The binder, an antibody Fv, covers a mixed surface of the heat induced stress protein YflT: a short hydrophobic strand, the loops near it, and a helix bearing charged side chains around a tyrosine.

Target sequence: MSEKLKAVVASTFIDKDTKEKHEVGSTYETESPDRISYLQEKGYLEESKHPPEDKGEEGNEENEFPKHSGGGYYELSNGEKVKGKEEAQKAQSDLDAGE

Starting design: VH: QVQLVQSGAEVKKPGSSVKVSCKASGYTFDFYEISWVRQAPGQGLEYLGIINPADGRTNYNEKFKGRVTITADKSTSTAYMELSSLRSEDTAVYYCARGPQPLVDSDGAFDVWGQGTMVTVSS VL: DVVMTQSPLSLPVTLGQPASISCRSSQSLVDSEGKNDLYWFQQRPGQSPRRLIYEASNRASGVPDRFSGSGSGTDFTLKISRVEAEDVGVYYCMQSRRAPYTFGQGTKLEIK

This is the structural model for those sequences.
């Protein structure tokens, strides 16, 4: 299960599932990296302002996978691209474990 | 009966401005975006821009940025498109159309159109 | 801008026969949720455009089932299984994957 992803609302919208209104400047949360990317592409969420790698997370050394490749995609050690940082980290962990 | 009703035809001189209104009824105005599209006589459709009435945020086609201004008045459920520095090539029918905000409805944009407003620019 | 190219631009069809209209985009229209951000519109003579298809293949409410959309990525098709007299008009594809939204040139369908 992915943890909740967060982004700042850039343009007011209403959540289709919950009917909750998300005002400009508030924080939107979802478990879906695809949803975050979609809303960012359409201008409803601000683009990520975090570093390409999360500074506070424990993980592999620099220049290791998953590696940010733009547009919310991360490249795995096998060359596959996965949308979302947390999904990419899980997929890379599975690759490492299944070697 | 979701409706978008536009203001009437206009005849304008070059160099002037025109402001077309689009009054919405039959739905919650803040839940949908309003787009503006034009069609010159005998020609295809051309996108001008969009407004989110909930917060007033706009996105314009760069071709028209600087000449087009789109606004919305929530109290009257009315959107407006103003085109300045008119030229003869701006002669067209101007349409408004709505589409759901992406999380309100997955149907996408442009589901309801206004009747169109003919703007004629001539000396 | 994403360029949308329709073919043919003029489409004479015999009543009761099928019609097919192609739309190609200069970039993939697949969005981050895996959907194709492509629409088809019909404009009858003297009328406003009417939405026929959204997300490349979903028929809008009230659109007869003789209209169908297909395709993915950069290559899309609108089909009319049996053309009726009321189908006369101009058909447009439109992409909403990237701002500004852009239309194809239009395909004029005529009864011959």
């Amino acid at each position: 299960m992915s943890e909740k992803l967060k982004a700042v609302v850039a343009s007011t919208f209403i959540d289709k599932d919950t009917k909750e209104k998300h005002e400009v400047g508030s924080t939107y949360e979802t478990e879906s990296p695809d949803r975050i990317s979609y809303l960012q592409e359409k201008g409803y969420l601000e683009e990520s302002k975090h570093p390409p790698e999360d500074k506070g997370e424990e993980g592999n050394e620099e220049n290791e996978f998953p590696k940010h490749s733009g547009g919310g995609y991360y490249e795995l050690s096998n060359g596959e691209k996965v949308k979302g940082k947390e999904e990419a980290q899980k997929a890379q962990s599975d690759l490492d474990a299944g070697e | 009966q979701v409706q978008l009703v536009q203001s009437g035809a206009e005849v304008k001189k070059p160099g002037s401005s025109v402001k077309v209104s689009c009054k919405a009824s039959g739905y919650t105005f803040d839940f949908y975006e309003i787009s503006w599209v034009r069609q010159a006589p005998g020609q295809g459709l051309e996108y001008l821009g969009i407004i989110n009435p909930a917060d007033g945020r706009t996105n314009y086609n760069e071709k028209f940025k600087g000449r087009v201004t789109i606004t919305a008045d929530k109290s009257t459920s009315t959107a407006y498109m103003e085109l300045s520095s008119l030229r003869s090539e701006d002669t067209a029918v101007y349409y408004c159309a709505r589409g759901p905000q992406p999380l309100v409805d997955s149907d996408g944009a442009f589901d309801v159109w206004g009747q169109g407003t003919m703007v004629t620019v001539s000396s | 801008d994403v360029v949308m190219t329709q073919s043919p631009l003029s489409l004479p069809v015999t009543l009761g026969q099928p019609a097919s209209i192609s739309c190609r985009s200069s970039q993939s229209l697949v969005d981050s949720e895996g959907k194709n951000d492509l629409y088809w519109f019909q404009q009858r003579p003297g009328q406003s455009p009417r939405r026929l298809i959204y997300e490349a293949s979903n028929r809008a409410s009230g659109v007869p089932d003789r209209f169908s959309g297909s395709g993915s990525g950069t290559d899309f098709t609108l089909k009319i299984s049996r053309v009726e007299a009321e189908d006369v008009g101009v058909y447009y594809c439109m992409q909403s994957r990237r701002a500004p939204y852009t239309f194809g040139q239009g395909t004029k369908l005529e009864i011959k």

All structures and outcomes here are computed, not measured, and real binding may differ. Binder residues carry H: or L: for the heavy or light chain, target residues have no prefix, and numbering is sequential along each chain. Each step modifies the template, the best design so far.

Step 1, H:Arg57Val, gives a poorer predicted binder. In CDR-H2, the arginine lies against target Ala10 and Ser11 and hydrogen-bonds to the Ala10 backbone. The variant cannot be placed reliably, but a valine side chain forms no hydrogen bonds, which may matter beside this polar loop.

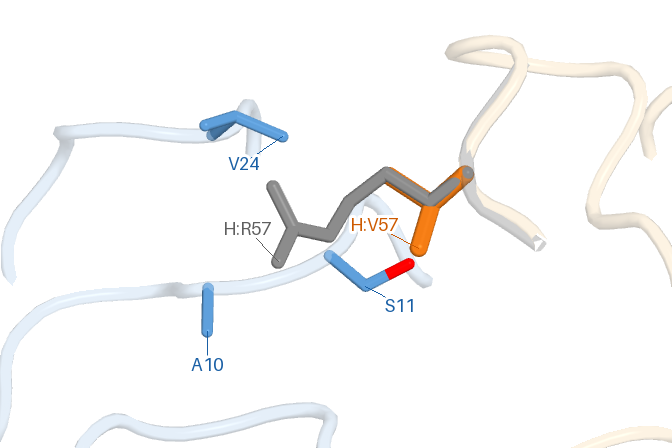
H:Arg57Val near target Ala10, Ser11 and Val24, with the old side chain gray, the new one orange and target residues blue. Each close-up shows one of several predicted models, with close polar atoms joined by dashes; the discussion ignores those that don't recur across predictions.

Step 2 makes H:Pro102Ile, and predicted affinity decreases. The CDR-H3 proline rests on target Tyr44, whereas the isoleucine's position is uncertain. A side chain that branches so near the backbone may fit poorly here.

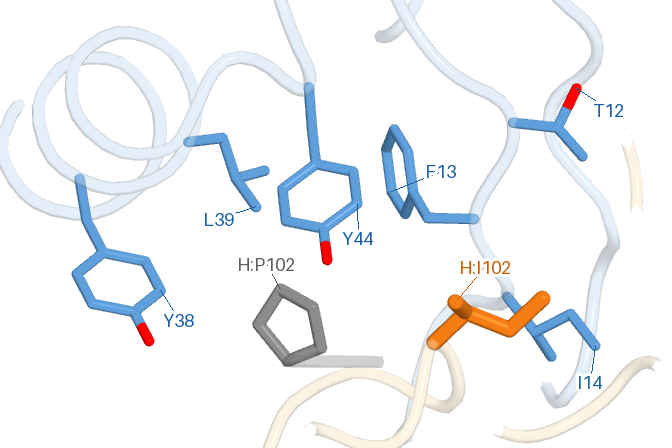
H:Pro102Ile beside target Phe13, Ile14, Leu39 and Tyr44.

Step 3, L:Asp31Asn + L:Glu33Tyr, is superior by the score and becomes the template. In CDR-L1, L:Asn31 keeps the contact with target Tyr38. L:Tyr33 gives up a salt bridge to Arg35 but still lies along Asp34, Arg35 and Tyr38. The binder shifts, and Glu41 gains a hydrogen bond from the L:Ser32 backbone and packing from L:Arg97. Removing negative charge near Asp34 and Glu41 may help, as may the broad aromatic ring; their contributions cannot be separated.

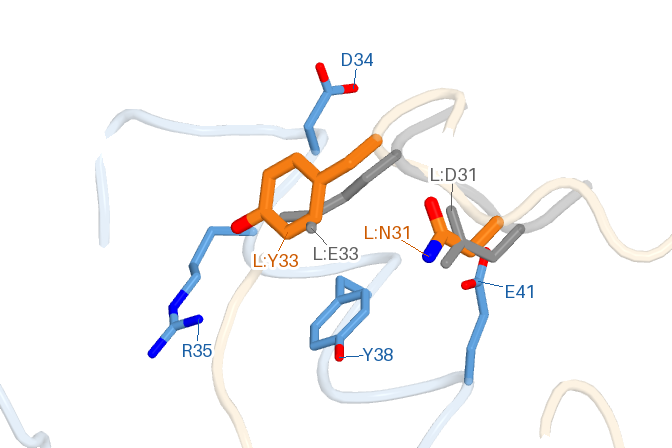
L:Asp31Asn + L:Glu33Tyr against target Asp34, Arg35, Tyr38 and Glu41.

With H:Arg57Trp + H:Leu103Tyr in step 4, predicted affinity decreases sharply. In the template, H:Arg57 meets Ala10 and Ser11, and H:Leu103 leans on Lys16. No dependable complex emerges; either bulky ring could crowd its site.

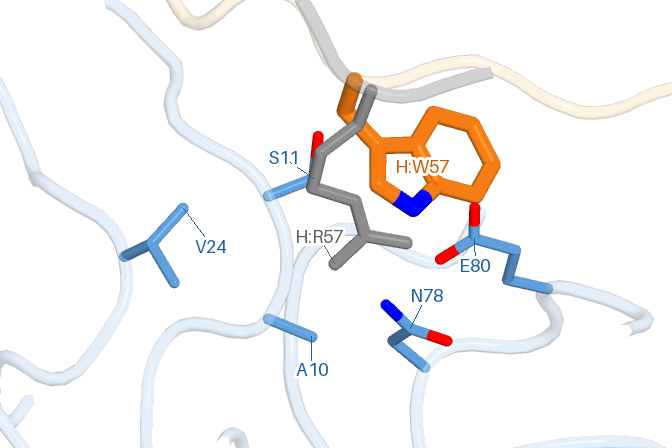
H:Arg57Trp near target Ala10, Ser11, Val24, Asn78 and Glu80.

Step 5, H:Asp55Asn + L:Asn31Thr + L:Ser96Thr + L:Arg97Asn, yields a far poorer predicted binder. In the template, H:Asp55 hydrogen-bonds to Ser11 and the Thr12 backbone, L:Asn31 touches Tyr38, the L:Ser96 backbone bonds to Lys42, and L:Arg97 pairs with Glu41. The new contacts are uncertain, but asparagine cannot keep the salt bridge to Glu41, one plausible cost among several.

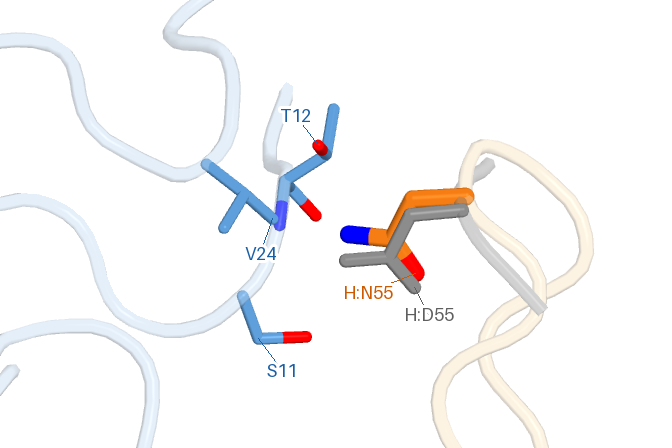
H:Asp55Asn beside target Ser11, Thr12 and Val24.

The pair H:Pro102Tyr + H:Ser106Ile, in step 6, is inferior by the score. The proline sits against Phe13 and Tyr44, while the serine has no consistent partner. Tyrosine may be too large for the proline's niche, though the variant's placement is too doubtful to confirm this.

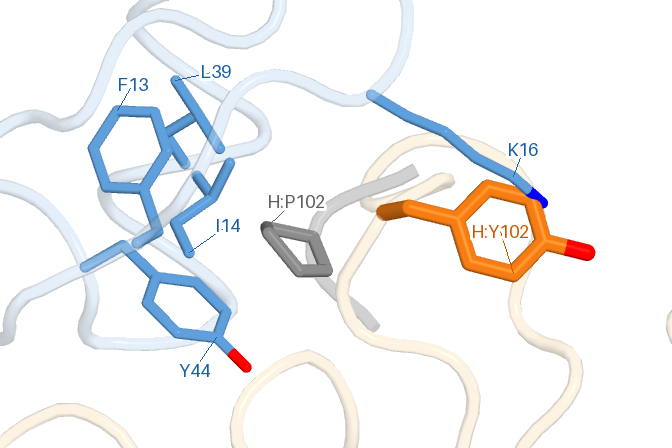
H:Pro102Tyr among target Phe13, Ile14, Lys16, Leu39 and Tyr44.

Step 7 introduces H:Asn52Glu, and predicted affinity decreases greatly. The asparagine hydrogen-bonds to Ser11 and the Thr12 backbone; with glutamate, the binder finds no clear position. Glutamate is longer, charged and unable to donate a side-chain hydrogen bond, which suggests that this site suits a short, neutral amide.

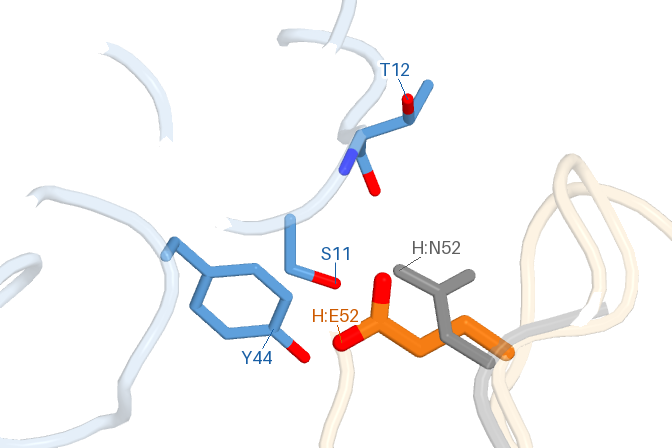
H:Asn52Glu near target Ser11, Thr12 and Tyr44.

In step 8, H:Asn52Arg + H:Pro102Ala + L:Tyr33Ser is far inferior by the score. The changes replace the amide that bonds to Ser11 and Thr12, trim the residue on Phe13 and Tyr44, and remove the ring lying along the helix. Without a trustworthy structure, any of these could be responsible.

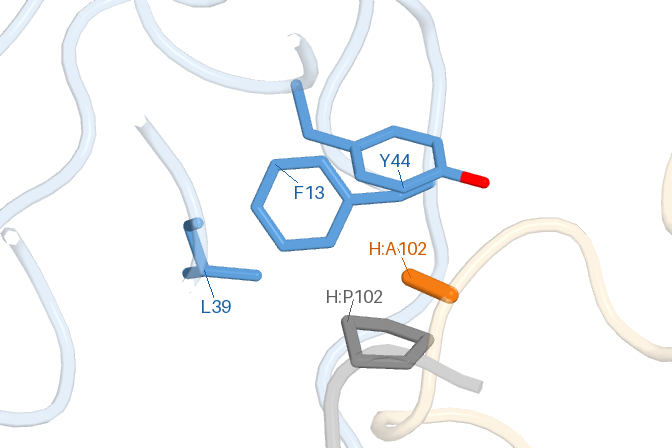
H:Pro102Ala beside target Phe13, Leu39 and Tyr44.

Step 9, H:Asp55Tyr + H:Gln101Trp + L:Asp37Tyr + L:Arg97His, produces a much poorer predicted binder. In the template, H:Asp55 bonds to Ser11 and Thr12, H:Gln101 grazes Lys16 and Tyr44, and L:Asp37 and L:Arg97 form salt bridges with Lys42 and Glu41, respectively. The new arrangement is unresolved, but these rings probably sacrifice charge pairing and may also crowd the interface.

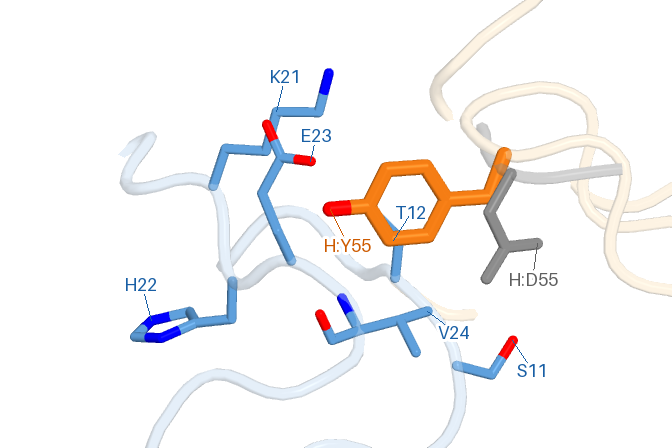
H:Asp55Tyr near target Ser11, Thr12 and Lys21 to Val24.

Step 10 combines H:Phe31Tyr + H:Glu33Leu + H:Gln101Ser + H:Pro102Leu; predicted affinity increases, and all four changes enter the template. H:Tyr31 stays on Ile14. H:Leu33 loses the glutamate's hydrogen bond to Tyr44 and, like H:Ser101, only brushes that ring. H:Leu102 contacts Phe13 and Ile14 instead of Phe13 and Tyr44.

The binder shifts, both H:Leu102 and H:Val104 form backbone-to-backbone hydrogen bonds with Ile14, and L:Tyr33 gains a hydrogen bond to Arg35. Proline lacks a backbone NH, so replacing it may let CDR-H3 pair with the target strand. Isoleucine and tyrosine at H:102 brought no gain earlier, however, so leucine's shape or the accompanying changes probably matter too.

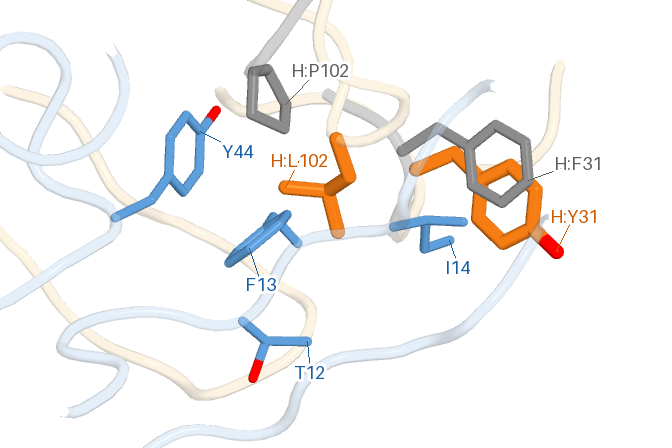
H:Phe31Tyr + H:Pro102Leu against target Thr12, Phe13, Ile14 and Tyr44.

Step 11, H:Tyr31His + H:Pro100Ile, is markedly inferior by the score. Histidine still meets Ile14, isoleucine skims Tyr44 as proline did, and H:Arg57 regains a bond to the Ala10 backbone. The contacts do not explain the large drop.

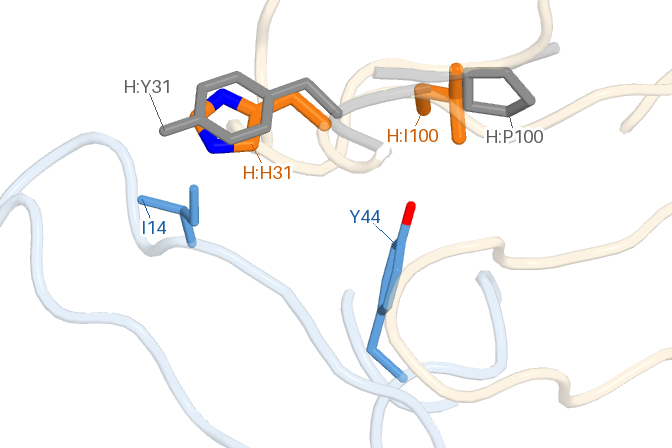
H:Tyr31His + H:Pro100Ile near target Ile14 and Tyr44.

After L:Ser32Asn + L:Tyr33Ile in step 12, predicted affinity decreases steeply. The serine fits against Ser37 and Tyr38 and bonds to Glu41 through both backbone and side chain, while the tyrosine covers the helix and bonds to Arg35. The variant has no reliable placement. Asparagine may be too large for the serine's site, and isoleucine offers neither ring nor hydroxyl.

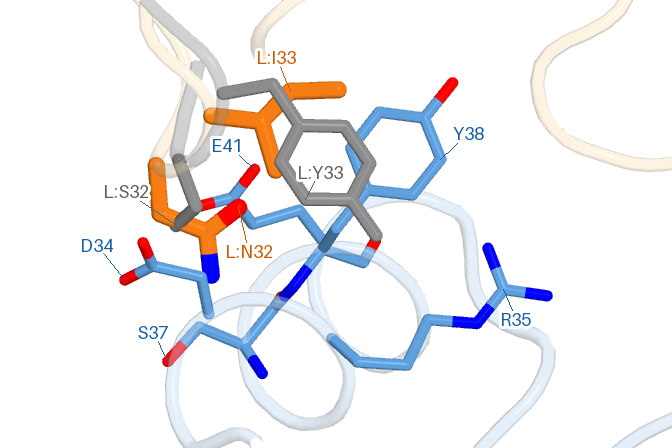
L:Ser32Asn + L:Tyr33Ile along target Asp34, Arg35, Ser37, Tyr38 and Glu41.

Step 13, H:Ala109Gly, gives a better predicted binder and is carried forward. Neither residue makes lasting contact with the target, though H:Arg57 now settles against Ser11. Direct contacts leave the gain unexplained; glycine may let CDR-H3 adopt a more comfortable backbone conformation.

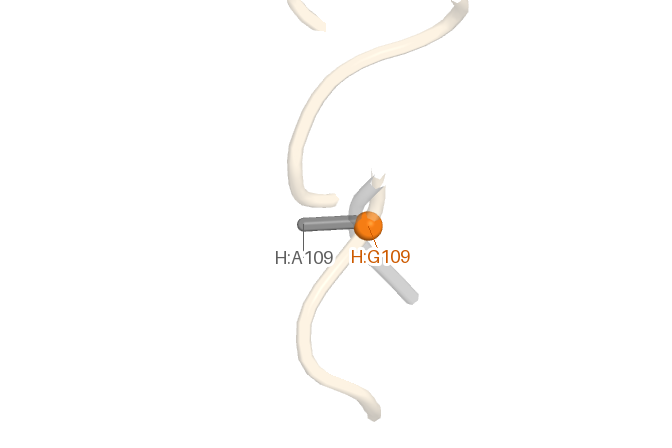
H:Ala109Gly, with no target residue near enough to draw.

In step 14, H:Leu103Ile + H:Ser106Thr + L:Ala99Ser is superior by the score and becomes the template. H:Ile103 retains the contacts with Ile14 and Lys16, and H:Thr106 rests on Lys16, which serine scarcely reached. L:99 has no stable target contact either way. H:Asp105 gains a hydrogen bond to Tyr38 but loses its backbone bond to Lys16, and H:Leu102 leaves Phe13. Isoleucine and threonine both favor extended backbones and may steady the loop along the strand, although no change is tested alone.

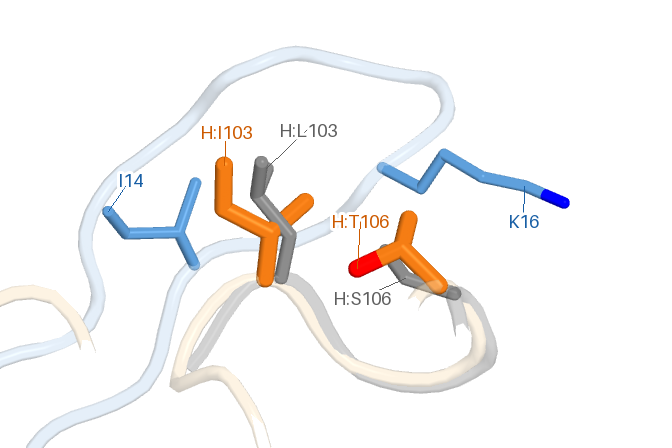
H:Leu103Ile + H:Ser106Thr beside target Ile14 and Lys16.

Step 15, H:Arg57Thr, leaves predicted affinity about unchanged, so the template keeps arginine. Threonine also touches Ser11 and adds a hydrogen bond to it, while H:Asp55 loses its own. At Lys16, the H:Asp105 backbone bond returns and the H:Thr106 contact disappears. These exchanges appear to cancel. The hydroxyl may explain why threonine is tolerated when the similarly shaped valine was not, though the templates differ.

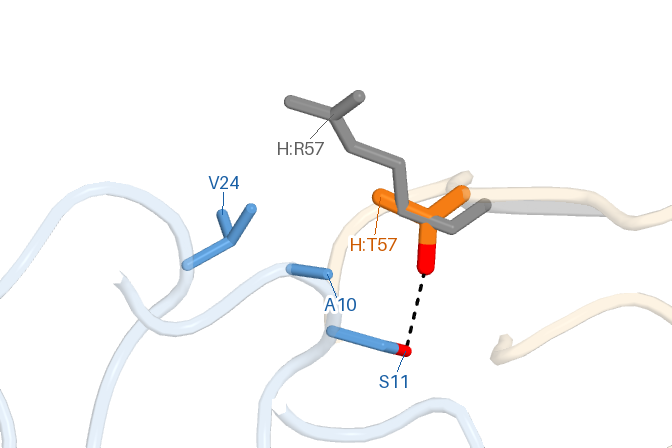
H:Arg57Thr near target Ala10, Ser11 and Val24.

Step 16, H:Leu33Ile + H:Asp105Thr + L:Arg97Tyr, gives a poorer predicted binder. H:33 remains at the fringe of Tyr44. H:Asp105 touches Lys16, pairs with Arg35 and bonds to Tyr38, whereas threonine makes only a backbone bond to Tyr38. L:Tyr97 abandons Glu41 and merely grazes Lys42, and H:Thr106 slips off Lys16. The lost salt bridges probably outweigh gains elsewhere, which include H:Leu102 meeting Tyr44 and the H:Val104 backbone bonding to Arg35.

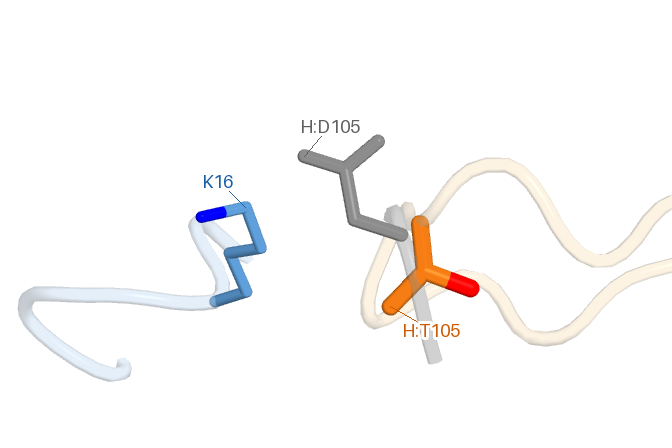
H:Asp105Thr beside target Lys16.

The best design is that of step 14, a far better predicted binder than the start, with a confidently modelled interface. It carries H:Phe31Tyr + H:Glu33Leu + H:Gln101Ser + H:Pro102Leu + H:Leu103Ile + H:Ser106Thr + H:Ala109Gly + L:Asp31Asn + L:Glu33Tyr + L:Ala99Ser.

Final design: VH: QVQLVQSGAEVKKPGSSVKVSCKASGYTFDYYLISWVRQAPGQGLEYLGIINPADGRTNYNEKFKGRVTITADKSTSTAYMELSSLRSEDTAVYYCARGPSLIVDTDGGFDVWGQGTMVTVSS VL: DVVMTQSPLSLPVTLGQPASISCRSSQSLVNSYGKNDLYWFQQRPGQSPRRLIYEASNRASGVPDRFSGSGSGTDFTLKISRVEAEDVGVYYCMQSRRSPYTFGQGTKLEIK

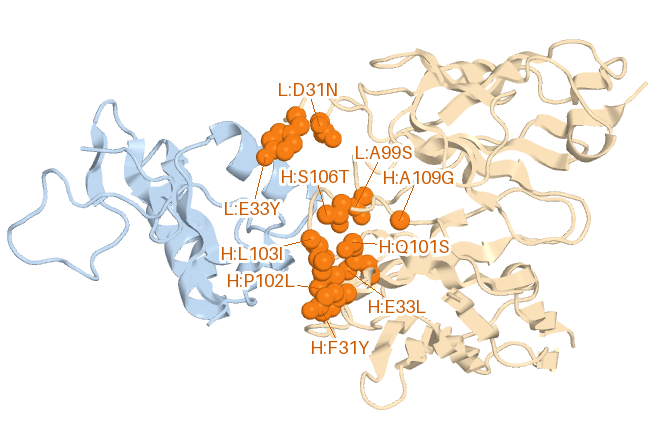
The whole final complex, with the target pale blue, the binder pale orange and side chains that differ from the start as orange spheres.

On the target strand, the predictions favor a CDR-H3 that pairs its backbone with Ile14 through H:Leu102 and H:Val104. Aliphatic side chains at H:102 to H:104 cover Phe13, Ile14, Leu39 and Tyr44, helped at Ile14 by tyrosine or phenylalanine at H:31, while glycine at H:109 contributes indirectly. At Ser11 and Thr12, they favor the short hydrogen-bonding residues H:Asn52 and H:Asp55, with arginine or threonine at H:57.

Along the helix, they favor neutral L:Asn31, small L:Ser32 and aromatic L:Tyr33, surrounded by complementary charges: H:Asp105 for Arg35, L:Arg97 for Glu41 and L:Asp37 for Lys42. They argue against long charged residues at H:52, valine at H:57, isoleucine at H:102, bulky rings at H:55, H:57, H:102 or H:103, and removal of those charge pairs, although much of this evidence comes from changes made together.